Interviewer: The target is a DUF2867 domain-containing protein, with this sequence: MTVSVDTVPVRLPDPALEGADWADAYTAETARPFDTARLAAEAMVRAFPAWTKPLLLLRNLVVLPLGLKGANRLPRRDMVGIFPVVSETPARFVGGFDDRHLDFRVIVDLSPAGPERQRIKLTTMIRRHNIAGRVYLAAVMPFHRAIIRSALKRLMASA

The starting minibinder is: SPERERFRADFAFELAKVVDALEDEEDVDAFLEAGLFGTEADVERAFKKLKKKYPGISDEQLRRAFYYLQVLGRLYREAEAQ

Folding the sequences together gives this model.
């Protein structure tokens, strides 16, 4: 079965991140609905390709001198993968954190897509504070797209 | 370390250029998996396939990108062992 992952437009502003100046979103449909958006977010993180872990090391080697915080340095917090939980409802999960160079949010939205089918939308929202934040985002953008598309395809194939 | 210093110079942008040029998710997966986790034989197989499909990526550009991935993969395995 061919899994289709589509890009969709993002309307700004959004309460998940006031002042966001960059966003993208991807959507897919599943025949095995998740009970909550948090469960979908957890499944998405488990679907990340194995090569994402060495790329986190690359991030640390490149951006650590710039003062960006890693998720592992945060106080004890409610987490989904490396993302601190910001808020959740049954239909919407919001994770992320703020940094001196950029703020980011990852949002998972669930909506009905027909009888026993569900639409999952994964949205990334970013507010860039300065030129370093803009340069960083430009450098990671191809990896971001690759991670999200691969994870959604893998999630839909296993669901 | 000297390898870590070289990585900071231009590593992320060199890899990003190659990833951006690969049009299919399967090609990105194959590139990254071979470079980070594969053997030299895996890298050579992936190099030949990608060069055939993407002749616009120069041999030097693709060789350099694989080299950076292999070094990152080694650094990652060393970090995991500690």
């Amino acid at each position: 079965m061919t899994v289709s992952v589509d890009t969709v437009p993002v309307r700004l502003p959004d309460p998940a991140l006031e002042g966001a100046d960059w966003a993208d979103a991807y959507t897919a449909e599943t025949a095995r609905p998740f009970d909550t958006a948090r469960l979908a977010a957890e499944a998405m993180v488990r679907a990340f390709p194995a090569w994402t872990k060495p790329l986190l090391l690359l991030r640390n080697l490149v951006v650590l001198p710039l003062g960006l915080k890693g998720a592992n340095r945060l106080p004890r917090r409610d987490m989904v993968g490396i993302f601190p939980v910001v808020s959740e409802t049954p239909a919407r999960f919001v994770g992320g954190f703020d940094d001196r160079h950029l703020d980011f949010r990852v949002i998972v939205d669930l909506s009905p897509a027909g009888p026993e089918r569900q639409r999952i939308k994964l949205t990334t929202m970013i507010r860039r504070h300065n030129i370093a934040g803009r340069v960083y985002l430009a450098a990671v953008m191809p990896f971001h797209r690759a991670i999200i598309r691969s994870a959604l395809k893998r999630l839909m194939a296993s669901a | 370390s000297p390898e870590r210093e070289r990585f900071r110079a231009d590593f992320a942008f060199e890899l990003a250029k190659v990833v951006d040029a690969l049009e299919d998710e399967e090609d990105v997966d194959a590139f990254l998996e071979a470079g980070l986790f594969g053997t030299e034989a895996d890298v050579e197989r992936a190099f030949k396939k990608l060069k055939k499909k993407y002749p616009g990526i120069s041999d030097e550009q693709l060789r350099r990108a694989f080299y950076y991935l292999q070094v990152l993969g080694r650094l990652y395995r060393e970090a995991e062992a500690q």

Designer: Every structure and outcome here reflects a computed view of the interface, not a lab measurement.

Interviewer: Is a gain, a loss or no change predicted from swapping the binder's leucine 32 to aspartate?

Designer: A loss. Leu32 rests against the target's Trp51, and with aspartate the binder has no reliable placement. A short, charged side chain probably suits that broad aromatic ring poorly.

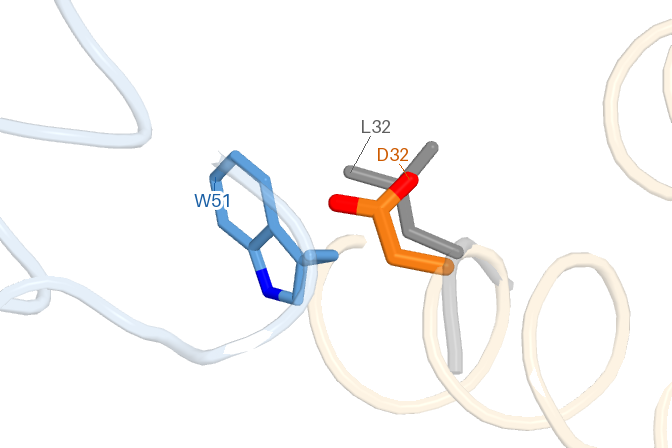
Leucine 32 to aspartate, overlaid on the earlier pose near target Trp51, with the old side chain gray, the new one orange and the target's residues blue. Dashes in these pictures mark polar contacts in a single prediction; only those that persist from model to model count as bonds in the text.

Interviewer: Is complex formation favoured or disfavoured by aspartate 29 to glutamate with tyrosine 76 to valine?

Designer: Disfavoured, in the prediction. Asp29 hydrogen-bonds to target Trp51, while Tyr76 lies against target Lys53 and Pro54. The variant's pose is uncertain, and either lengthening the acid or removing the ring could be responsible.

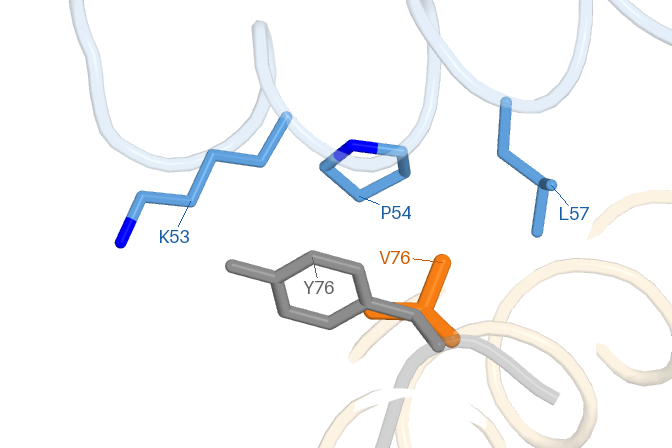
Tyrosine 76 to valine, beside target Lys53, Pro54 and Leu57.

Interviewer: Is aspartate 29 to leucine likely to gain or lose affinity?

Designer: It is predicted to lose affinity. No dependable pose emerges, but leucine's side chain cannot hydrogen-bond to target Trp51, which may explain the cost.

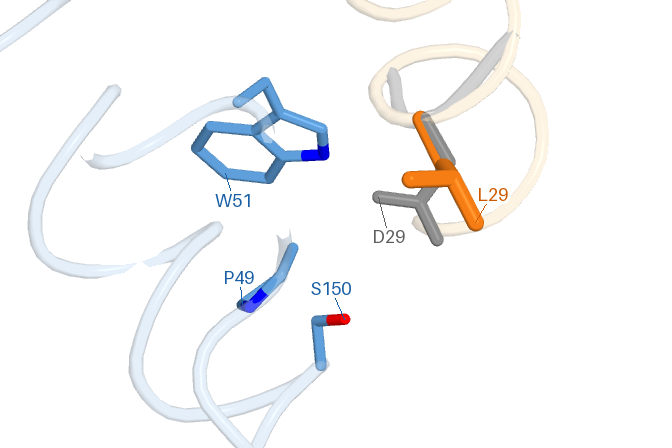
Aspartate 29 to leucine, overlaid on the earlier pose near target Pro49, Trp51 and Ser150.

Interviewer: What is the predicted consequence of leucine 32 to proline with leucine 36 to valine?

Designer: Decline. Both leucines, on the binder's second helix, touch target Trp51, and Leu36 also meets target Pro54. The variant cannot be placed with confidence. Proline may disturb the helix and valine may fall short, but their effects aren't separable.

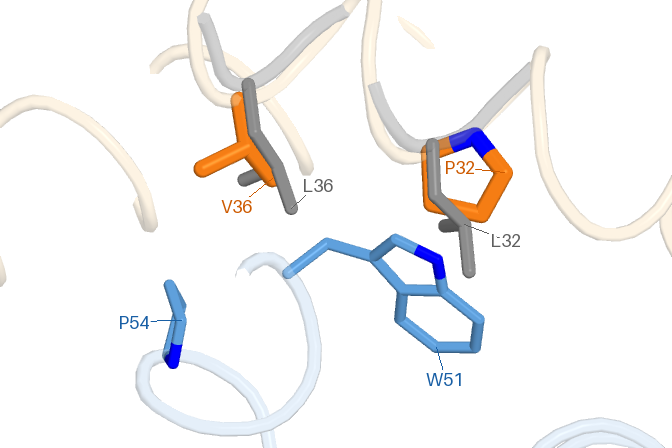
Leucine 32 to proline and leucine 36 to valine, beside target Trp51 and Pro54.

Interviewer: Would you expect phenylalanine 11 to methionine with tyrosine 76 to valine to loosen the binder's hold?

Designer: Yes, the modelled hold loosens. Phe11 leans on target Leu58, and Tyr76 on target Lys53 and Pro54. Both rings go at once and the new pose is unclear, so neither swap can be singled out.

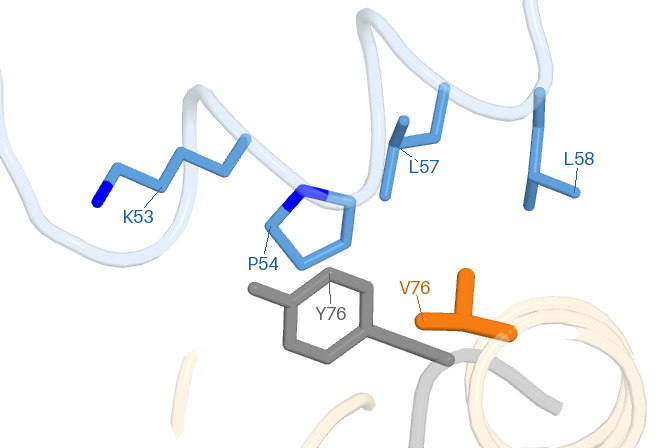
Tyrosine 76 to valine, near target Lys53, Pro54, Leu57 and Leu58.

Interviewer: Gain, loss or no change from phenylalanine 11 to methionine with leucine 72 to tryptophan?

Designer: A predicted loss, so the starting design remains the current lead. Besides Phe11's contact with target Leu58, this step alters Leu72, which nestles among target Pro54, Leu57 and Leu58. Tryptophan might crowd that spot, though paired swaps and an unreliable pose leave this a guess.

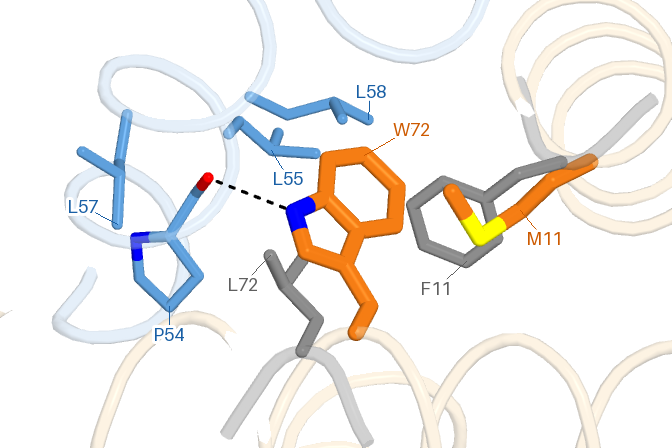
Phenylalanine 11 to methionine and leucine 72 to tryptophan, near target Pro54, Leu57 and Leu58.

Interviewer: Do leucine 32 to methionine and glutamate 33 to serine favour or disfavour the complex?

Designer: They strongly favour it in the prediction, and both enter the current lead. Leu32 touches only Trp51 on the target, whereas Met32 also reaches target Leu55 and Phe143. Ser33 merely grazes the tryptophan that Glu33 rested on. Elsewhere, binder Val28 picks up target Trp51 and Ala146, and binder Tyr76 adds target Leu57. Flexible methionine plausibly fills this hydrophobic patch better, though the smaller serine may help too.

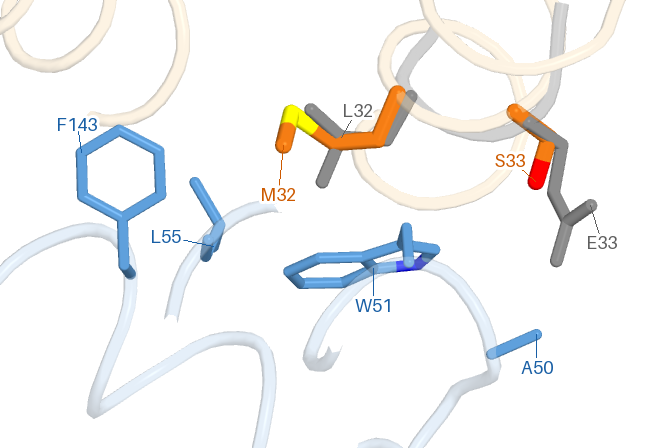
Leucine 32 to methionine and glutamate 33 to serine, with target Ala50, Trp51, Leu55 and Phe143.

Interviewer: Assess phenylalanine 37 to valine with leucine 72 to arginine: is affinity likely to rise or fall?

Designer: It is predicted to fall sharply. Phe37 covers target Ala50, Trp51 and Pro54, and Leu72 meets target Pro54 and Leu58. The variant finds no convincing pose. Shrinking one side chain and charging the other could each spoil this nonpolar packing.

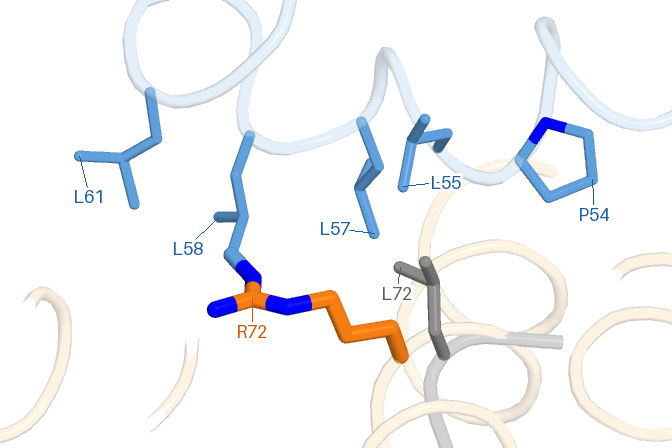
Leucine 72 to arginine, near target Pro54, Leu57, Leu58 and Leu61.

Interviewer: Give me a verdict on the computed effect of phenylalanine 13 to tryptophan.

Designer: None. The two rank about level, and the current lead keeps Phe13. Its ring touches target Val135, while tryptophan has no steady partner, suggesting that this contact is dispensable.

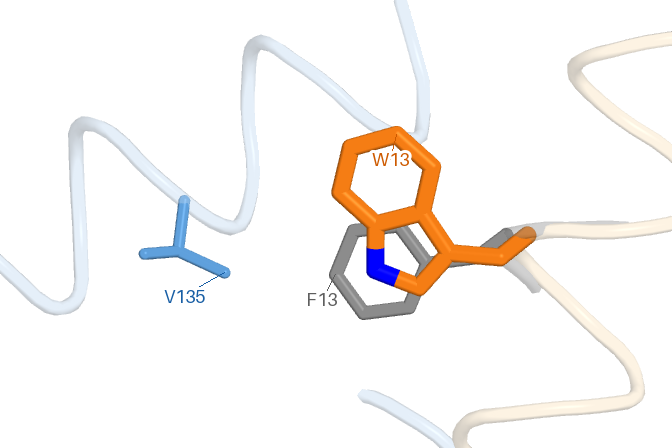
Phenylalanine 13 to tryptophan, beside target Val135.

Interviewer: Would phenylalanine 11 to tyrosine loosen the hold?

Designer: Yes, it is expected to. In the current lead Phe11 has no consistent target contact. Tyr11 reaches target Leu58, but binder Tyr76 loses target Leu57. Accommodating the hydroxyl may shift the packing nearby, so a new contact need not be a net benefit.

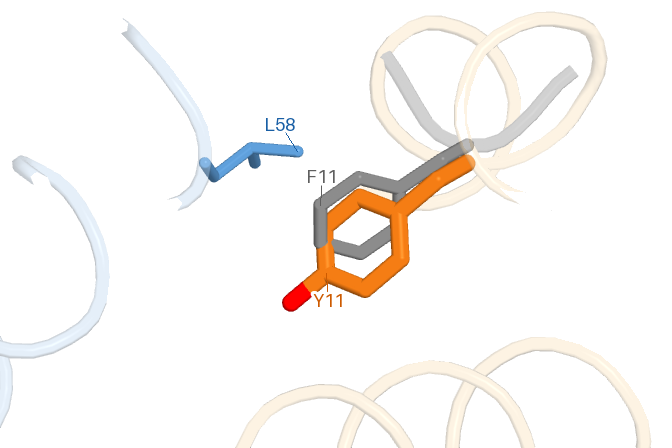
Phenylalanine 11 to tyrosine, beside target Leu58.

Interviewer: Gain, loss or no change from methionine 32 to phenylalanine?

Designer: A large predicted loss. Phe32 meets the same target residues, Trp51, Leu55 and Phe143, though binder Tyr76 slips off target Leu57. Those contacts hardly explain so big a drop. Perhaps a rigid ring fits badly where methionine can bend.

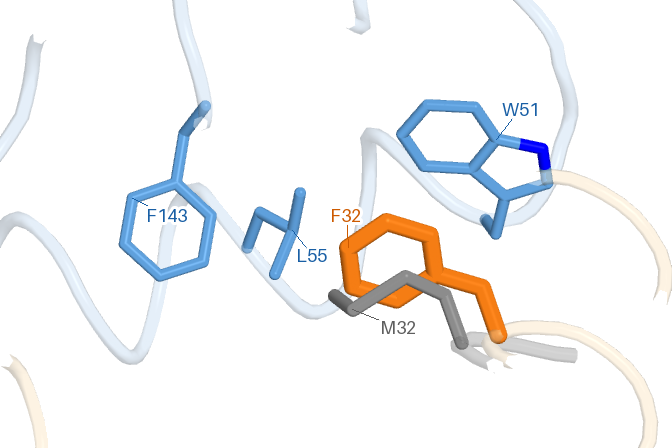
Methionine 32 to phenylalanine, among target Trp51, Leu55 and Phe143.

Interviewer: Is the complex favoured or disfavoured by phenylalanine 13 to methionine with tyrosine 76 to valine?

Designer: Heavily disfavoured, as modelled. Binder position 13 trades target Val135 for Ala139. Val76 keeps target Pro54 and Leu57 but misses Lys53. Since position 13 tolerates tryptophan, I suspect the lost tyrosine, although this step doesn't isolate it.

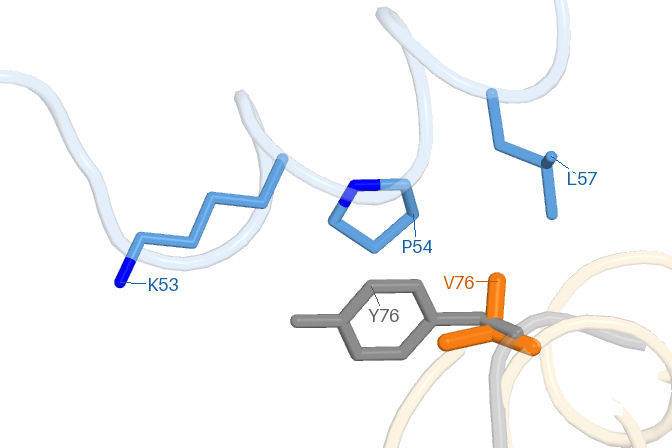
Tyrosine 76 to valine, with target Lys53, Pro54 and Leu57.

Interviewer: Is leucine 72 to phenylalanine with tyrosine 76 to valine likely to gain or lose affinity?

Designer: It is predicted to lose a great deal. These neighbours on the binder's fourth helix together cover target Lys53, Pro54, Leu57 and Leu58. The variant has no trustworthy pose, and a ring at 72 apparently cannot stand in for one at 76.

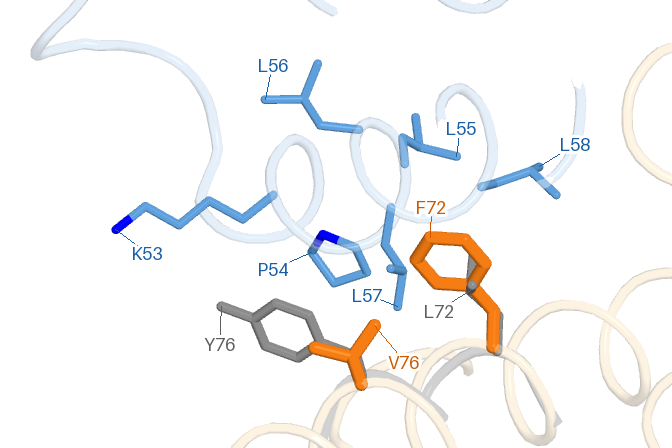
Leucine 72 to phenylalanine and tyrosine 76 to valine, overlaid on the earlier pose along target Lys53 through Leu58.

Interviewer: What is predicted for phenylalanine 13 to arginine?

Designer: Decline. Arginine gives up target Val135 and finds no lasting replacement. Tryptophan loses that contact without penalty, so the likelier problem is putting a charge beside a nonpolar surface.

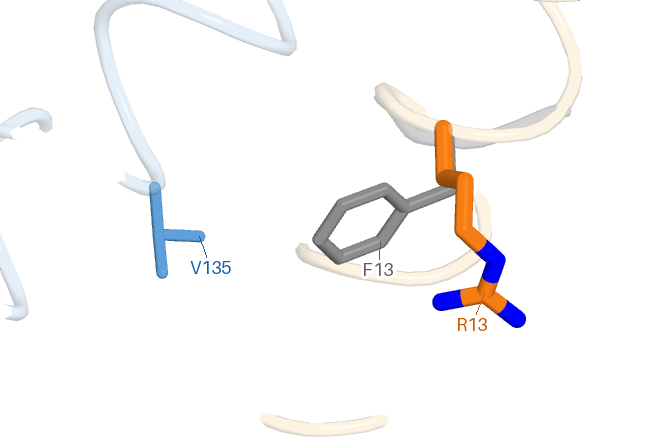
Phenylalanine 13 to arginine, beside target Val135.

Interviewer: Would you expect alanine 12 to leucine to loosen the hold?

Designer: No, the predicted hold tightens, and Leu12 joins the current lead. Ala12, on the binder's first helix, makes no steady contact, whereas leucine reaches target Val62 and Ala139. It seems to fill hydrophobic space that a methyl group leaves empty.

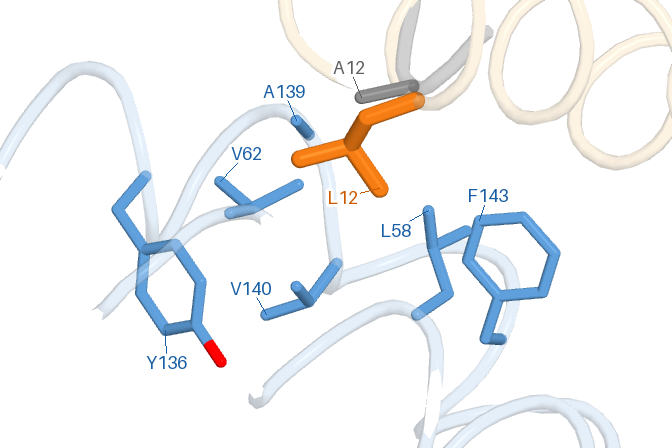
Alanine 12 to leucine, near target Leu58, Val62, Ala139 and Phe143.

Interviewer: Gain, loss or no change from phenylalanine 11 to methionine alone?

Designer: A predicted gain, and it is carried forward. Both side chains touch target Leu58 in this background. Binder Leu12 now reaches that leucine too, and binder Glu5 meets target Pro65, although binder Leu72 loses target Leu57. A slimmer, flexible neighbour may let Leu12 settle. The earlier losses involving this swap came with other swaps and a different background.

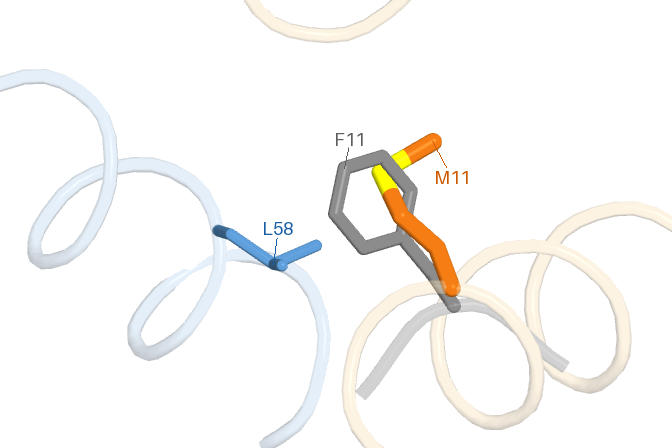
Phenylalanine 11 to methionine, beside target Leu58.

Interviewer: Is complex formation favoured or disfavoured by glutamate 23 to arginine?

Designer: Neither; the prediction is about the same, and the current lead stands. Neither side chain engages the target steadily from this binder loop, which is probably why reversing the charge matters little.

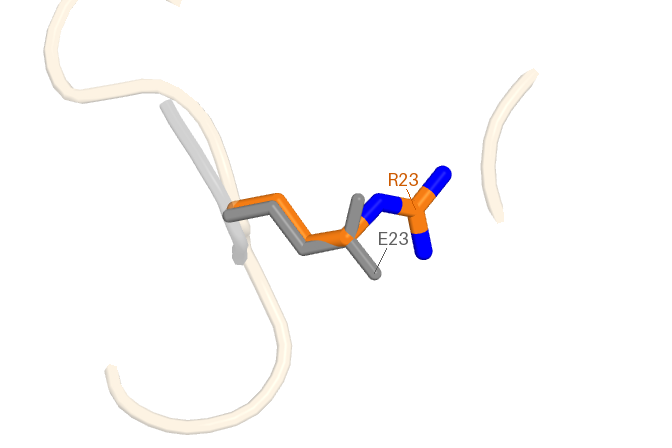
Glutamate 23 to arginine, with no target residue near enough to draw.

Interviewer: Assess phenylalanine 13 to lysine with phenylalanine 37 to valine: more affinity or less?

Designer: Far less, by prediction. Phe13 touches target Val135 and Ala139, and Phe37 covers target Ala50, Trp51 and Pro54. Neither replacement keeps a steady contact. Binder Ala16 gains target Pro142, but binder Leu12 loses target Leu58. Uncovering two nonpolar patches probably explains the drop, with each swap's share unknown.

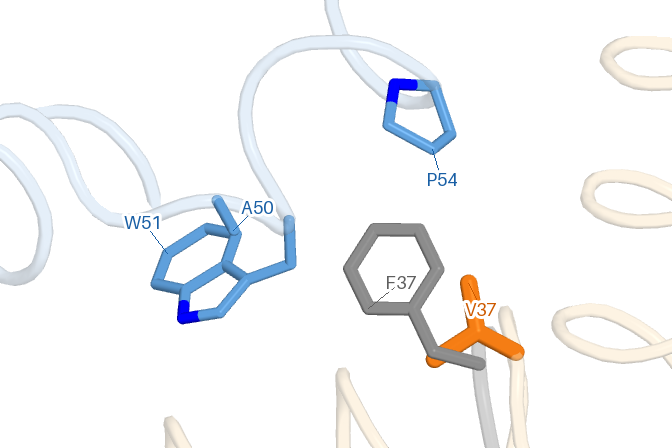
Phenylalanine 37 to valine, beside target Ala50, Trp51 and Pro54.

Interviewer: Which design ranks best overall?

Designer: The one carrying Met11, Leu12, Met32 and Ser33. It ranks far above the start, with a confidently predicted interface. Its sequence is: SPERERFRADMLFELAKVVDALEDEEDVDAFMSAGLFGTEADVERAFKKLKKKYPGISDEQLRRAFYYLQVLGRLYREAEAQ

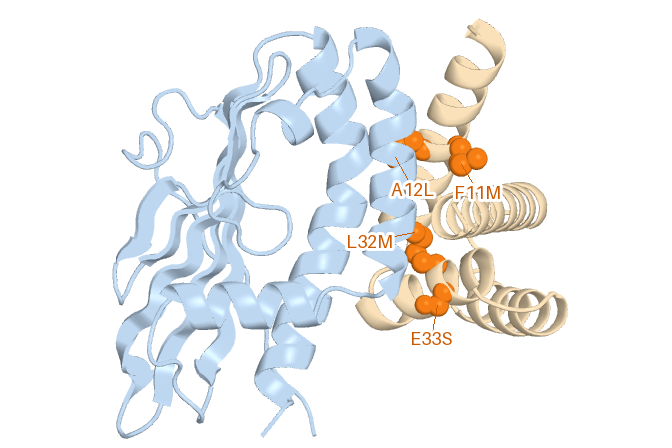
The final complex, with the target pale blue, the binder pale orange and side chains that differ from the start as orange spheres.

Interviewer: What does this target want from a binder?

Designer: The predictions favour fitted hydrophobic packing against its helices. Around target Trp51, that means flexible Met32, paired with small Ser33 and supported by Val28, Leu36 and aromatic Phe37. On the binder's first helix, they favour methionine at 11, an aromatic at 13, and leucine at 12 to span target Leu58, Val62, Ala139 and Phe143. Binder Leu72 and Tyr76 cover the stretch around target Pro54.

Acidic side chains complete the modelled interface. Binder Glu25 forms salt bridges with target Arg149 and Lys153, while binder Asp29 hydrogen-bonds to target Trp51 and pairs with target Arg154.

In the binder, the predictions argue against aspartate or phenylalanine at 32, leucine at 29, tyrosine at 11 and arginine at 13. They also discourage proline at 32, valine at 36, 37 or 76, and bulky or charged replacements at 72, though that evidence comes only from paired swaps.